# Tuning a minibinder against a YcgL domain

The target is the YcgL domain-containing protein Thini_1903, from Pseudomonadota, or possibly one domain of it.

Target sequence: MQCYVYRSRRKPGSFLFLPEKGNFERVPGVLLKIFGEPEFSFDFELGAERKLMLAVEAPEIRRVMQENGFFLQLPPSEEDKTAAC

Starting minibinder, 79 residues: GEEIVGDWVITVELWFNRDEYDGRWYWYLVVTARNRRTGIPIYSAPRLPADATEAERRRRVRRAVEVMKRFLRELIAAQ

The binder's fourth strand lies along a target strand, where binder Tyr43 forms backbone hydrogen bonds with target Leu72 and Leu74. The binder's helix covers a hydrophobic patch that includes target Leu31 and Ile34, and runs beside the target's acidic loop, from Pro75 to Asp80. Binder Tyr28 and Ala45 meet another target loop at Ala55.

All structures and outcomes here are computed, and none has been confirmed by experiment. Each variant is compared with the baseline, meaning the best design so far.

## The helix beside the acidic loop

The arginine 70 to tyrosine variant is predicted to bind more weakly than the starting design. Binder Arg70 forms a salt bridge with target Glu78, whereas tyrosine only grazes target Lys11. Losing the charge pair is the likely cost, and arginine stays.

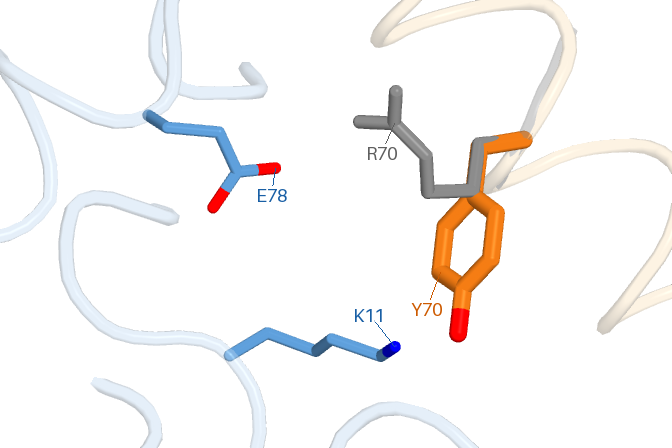
Arginine 70 to tyrosine, with the old side chain in gray, the new one in orange, and target Lys11 and Glu78 in blue. Throughout, dashed lines are the polar contacts of just the one model drawn; the text follows the consensus of the predictions, so the two can differ.

Consider arginine 63 to glutamate, which improves predicted binding. The arginine rests against target Glu79, while glutamate meets target Ser77. Binder Arg60 loses its salt bridge to Glu79, but binder Ala64 gains a backbone hydrogen bond with target Pro76. Removing the arginine may let the loop settle against the helix. Glu63 joins the baseline.

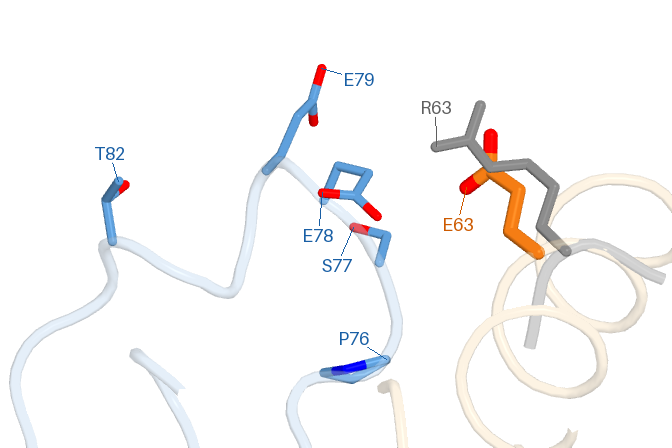
Arginine 63 to glutamate, beside target Pro76, Ser77, Glu78 and Glu79.

## The paired strands and their flanks

Together, glutamate 20 to arginine and alanine 45 to serine would strengthen binding, on this prediction. Binder position 20 has no lasting target contact in either form. Ala45 simply touches target Ala55, whereas serine adds a backbone hydrogen bond there, contacts target Val56 and hydrogen bonds to target Gln73. The contacts point toward serine, but this variant cannot separate the two mutations. Both are carried forward.

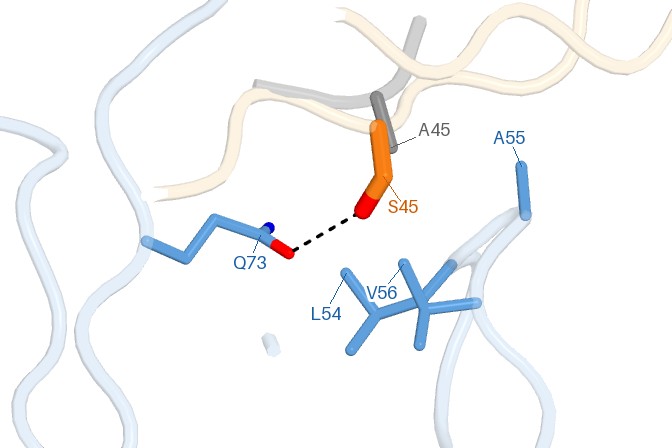
Alanine 45 to serine, among target Leu54, Ala55, Val56 and Gln73.

The phenylalanine 71 to tyrosine variant is modelled as a weaker binder than the baseline. Binder Phe71 nestles among target Leu31, Ile34, Leu72 and Leu74, and tyrosine keeps only Ile34 and Leu74. Its hydroxyl probably suits this greasy patch poorly, so phenylalanine remains.

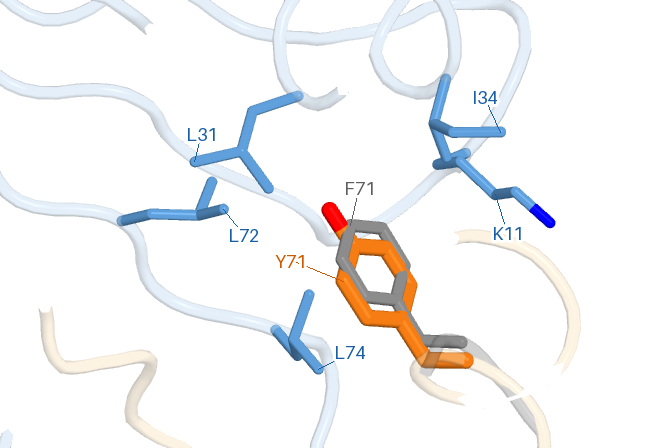
Phenylalanine 71 to tyrosine, with target Leu31, Ile34, Leu72 and Leu74.

Take tyrosine 43 to phenylalanine with methionine 68 to arginine, a pair that greatly worsens predicted binding. The binder can no longer be placed reliably, so there are no new contacts to read. In the baseline, Tyr43 hydrogen bonds to target Glu60, and binder Met68 lies against target Leu74. Deleting the hydroxyl, putting a charge beside the leucine, or both could be responsible. Neither mutation is kept.

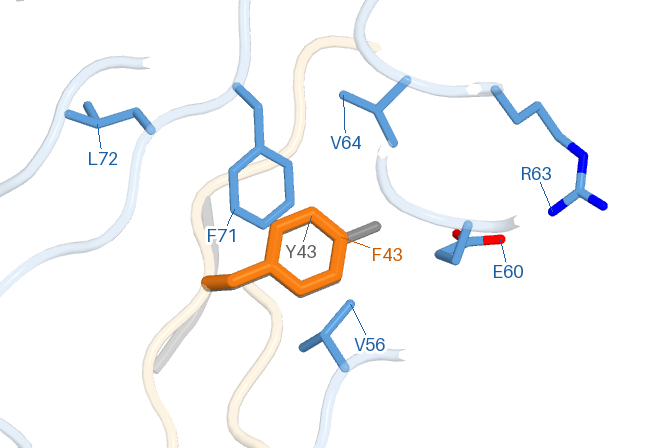
Tyrosine 43 to phenylalanine, with target Val56, Glu60, Val64 and Phe71.

Changing serine 45 to threonine is expected to weaken binding. Threonine keeps the hydrogen bond to target Gln73 but loses the backbone bond to target Ala55 and the contact with Val56. Binder Val30 also loses touch with Ala55 and Val56. Threonine branches at its beta carbon, right beside the backbone, and that bulk may hold the target loop away.

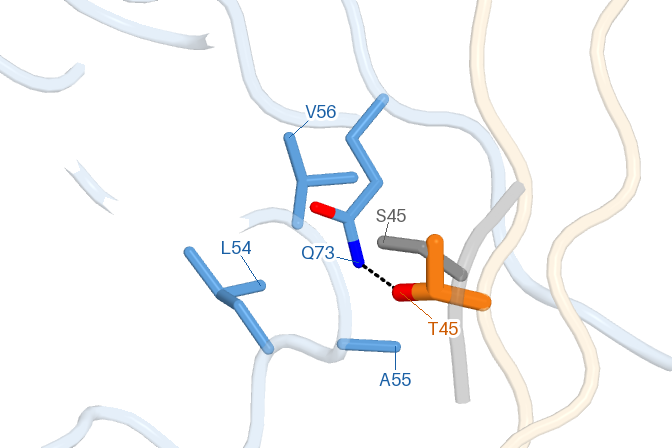
Serine 45 to threonine, near target Ala55, Val56 and Gln73.

The serine 45 to valine variant is computed to be a far weaker binder than the baseline. Valine has threonine's branched shape without its hydroxyl. It loses the same contacts plus the hydrogen bond to target Gln73, which may explain the larger drop. Ser45 stays.

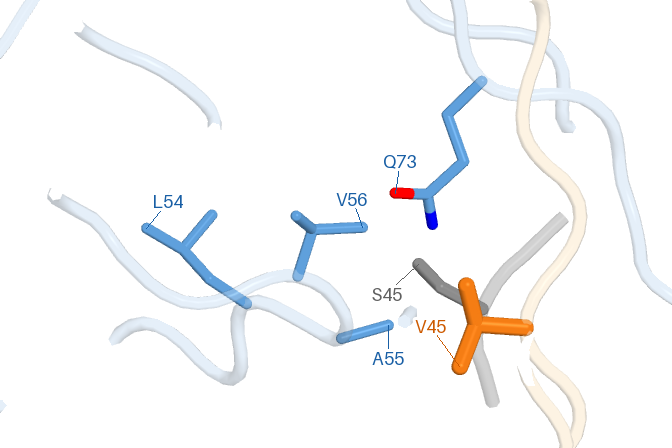
Serine 45 to valine, near target Ala55, Val56 and Gln73.

## The face of the binder's sheet

Consider glutamate 13 to arginine, which improves modelled binding. On the binder's second strand, Glu13 has no steady partner, while arginine forms a salt bridge with target Glu60. Binder Tyr43 also gains packing against that glutamate. A long, positive side chain plausibly suits this acidic spot, and Arg13 enters the baseline.

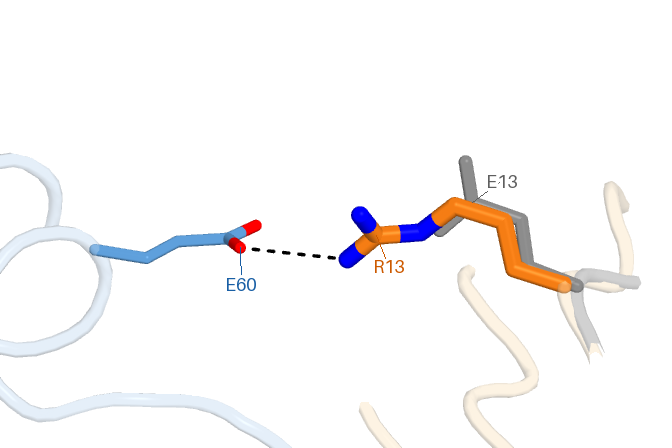
Glutamate 13 to arginine, with target Glu60.

On this prediction, serine 45 to isoleucine combined with glutamate 63 to arginine would make binding much weaker. Isoleucine still touches target Ala55 but lacks serine's hydrogen bonds, and the restored arginine finds no stable contact. Binder Ala64 loses its backbone bond to target Pro76, and binder Arg13 loses its salt bridge. Earlier variants cast suspicion on both mutations, and neither is retained.

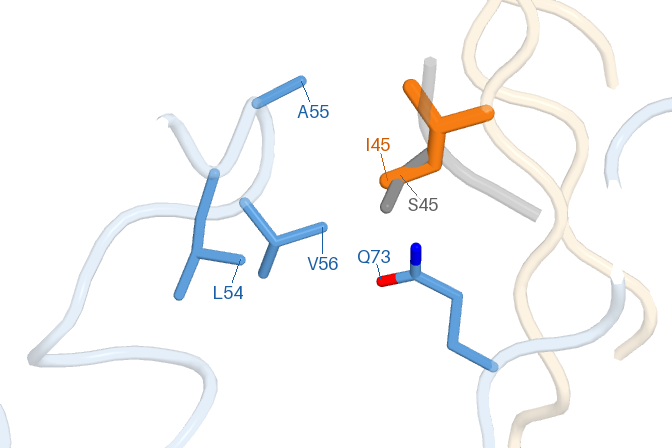
Serine 45 to isoleucine, near target Ala55, Val56 and Gln73.

The serine 44 to tryptophan variant is predicted to bind far more weakly than the baseline. Binder Ser44 only brushes target Leu74, Pro75 and Pro76. Tryptophan presses against both prolines, but the binder shifts, and its Ile42 leaves target Leu72 and Leu74. The large ring seems to gain local contact at the expense of packing between the strands.

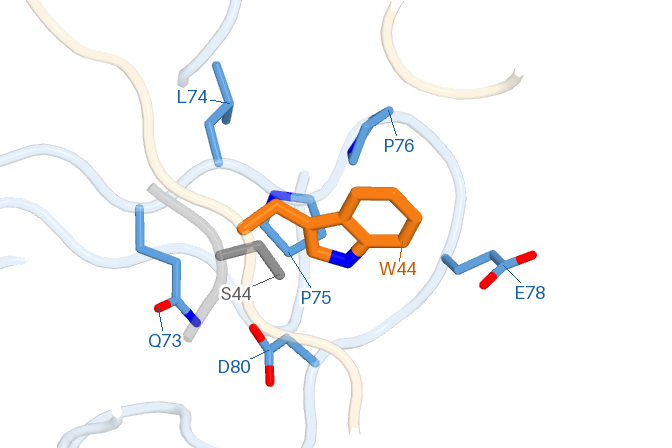
Serine 44 to tryptophan, alongside target Leu74, Pro75 and Pro76.

Take tyrosine 28 to alanine, which improves computed binding. Either residue touches target Ala55 from the binder's third strand, so the differences lie nearby. Binder Asn17 gains a hydrogen bond to target Glu57, while binder Arg47 gains contact with target Met53 and a hydrogen bond to the backbone of target Leu54. Removing the ring may give this loop room to fit. Ala28 is carried forward.

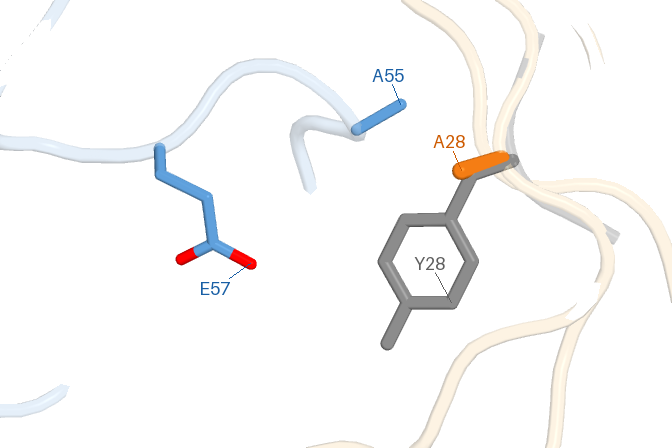
Tyrosine 28 to alanine, with target Ala55 and Glu57.

## The binder's loops

Serine 45 to alanine with proline 46 to valine would leave binding about the same, as modelled. Alanine gives up hydrogen bonds to the backbone of target Ala55 and Val56, while valine touches target Pro76 as proline does. Binder Tyr21 and Arg47 gain hydrogen bonds to the target's backbone, which may compensate. Serine's hydroxyl thus looks dispensable in this setting, though the baseline is unchanged.

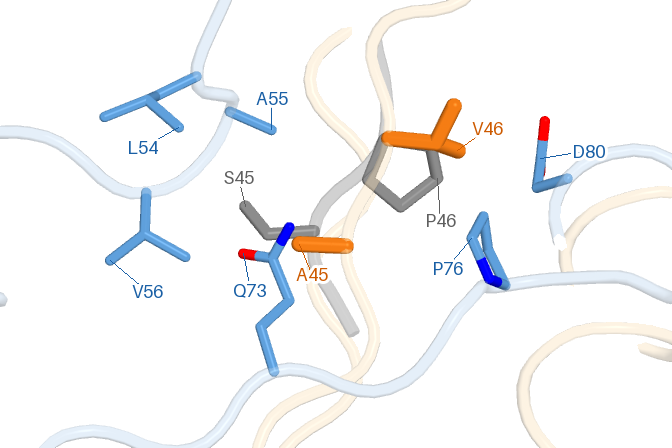
Serine 45 to alanine and proline 46 to valine, with target Ala55, Val56, Gln73 and Pro76.

The tyrosine 21 to phenylalanine variant roughly matches the baseline in predicted binding. Both rings lean on target Glu49, and phenylalanine also reaches target Arg50. The hydroxyl appears to matter little, and the mutation is not adopted.

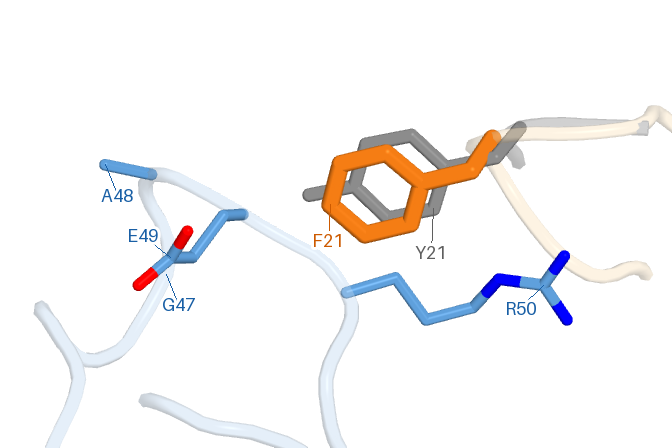
Tyrosine 21 to phenylalanine, beside target Glu49 and Arg50.

Consider arginine 47 to leucine with glutamate 74 to glutamine, which leaves expected binding much as it is. Leucine preserves the contacts with target Met53, Leu54 and Ala55, though not the hydrogen bond. On the binder's helix, glutamine replaces a salt bridge to target Lys11 with a hydrogen bond and loses contact with target Ile34. New contacts elsewhere may offset these losses. Neither mutation is kept.

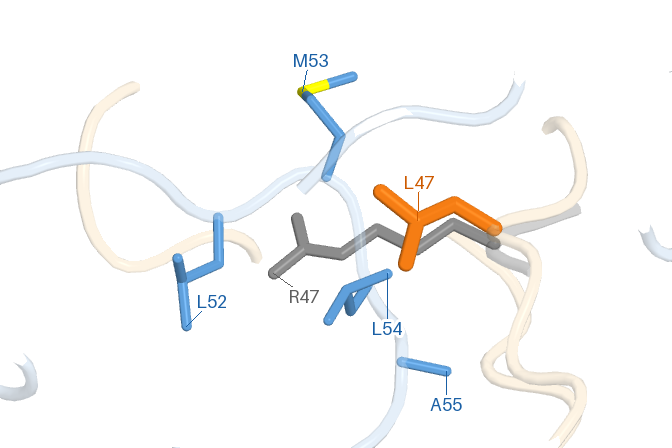
Arginine 47 to leucine, against target Met53, Leu54 and Ala55.

## The helix near target Pro76 and Ser77

On this prediction, arginine 60 to glutamine would make little difference to binding. Binder Arg60 only skims target Pro76 and Asp80 in this baseline, and glutamine makes no steady contact. There is apparently little to lose, and arginine stays.

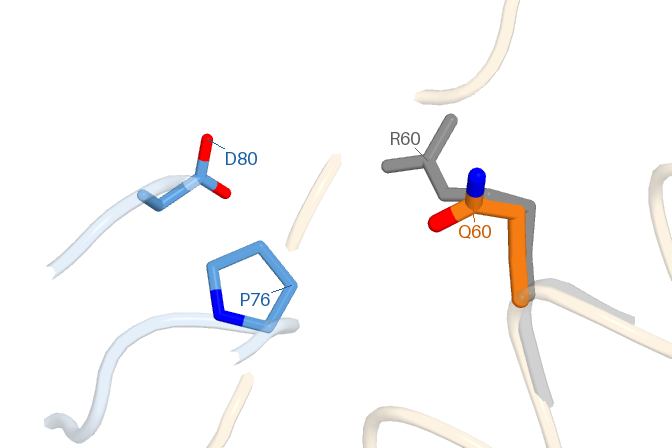
Arginine 60 to glutamine, with target Pro76 and Asp80.

The glutamate 63 to methionine variant is computed to bind about as well as the baseline. Both side chains rest on target Ser77. Since a neutral residue serves equally well, the earlier gain here probably owes more to removing arginine than to adding negative charge. Glu63 remains.

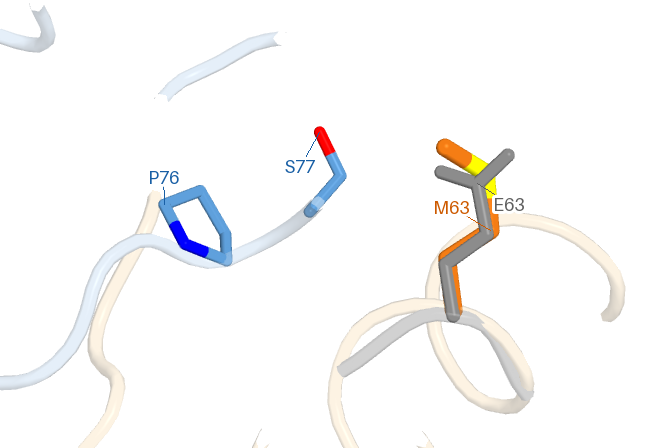
Glutamate 63 to methionine, beside target Pro76 and Ser77.

## The whole interface

The best design carries five mutations: glutamate 13 to arginine, glutamate 20 to arginine, tyrosine 28 to alanine, alanine 45 to serine and arginine 63 to glutamate. Its interface is confidently modelled, and its predicted binding is far better than the starting design's.

Final sequence: GEEIVGDWVITVRLWFNRDRYDGRWYWALVVTARNRRTGIPIYSSPRLPADATEAERRRRVREAVEVMKRFLRELIAAQ

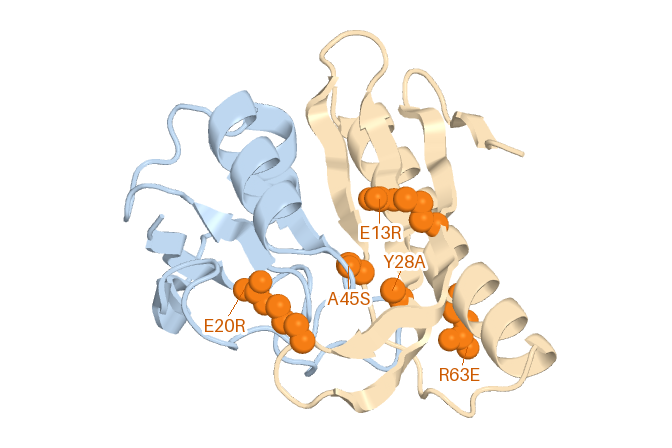
The final complex, with the target in pale blue, the binder in pale orange and the side chains that differ from the start as orange spheres.

The predictions favor a binder that pairs its strand with target Leu72 and Leu74 and surrounds that pairing with nonpolar packing. Binder Ile42, Tyr43, Met68 and Phe71 form this core, although Ile42 is never varied and positions 43 and 68 change only together. Around it, they favor arginines at binder positions 13 and 70, facing target Glu60 and Glu78. Near target Ala55, small side chains fare best: alanine at binder position 28 and serine, or possibly alanine, at 45.

Binder position 63 accepts glutamate or methionine, and positions 21, 46, 47, 60 and 74 tolerate the replacements tried. The predictions argue against beta branching at 45, tryptophan at 44, tyrosine at 70 or 71, arginine at 63, and phenylalanine at 43 combined with arginine at 68.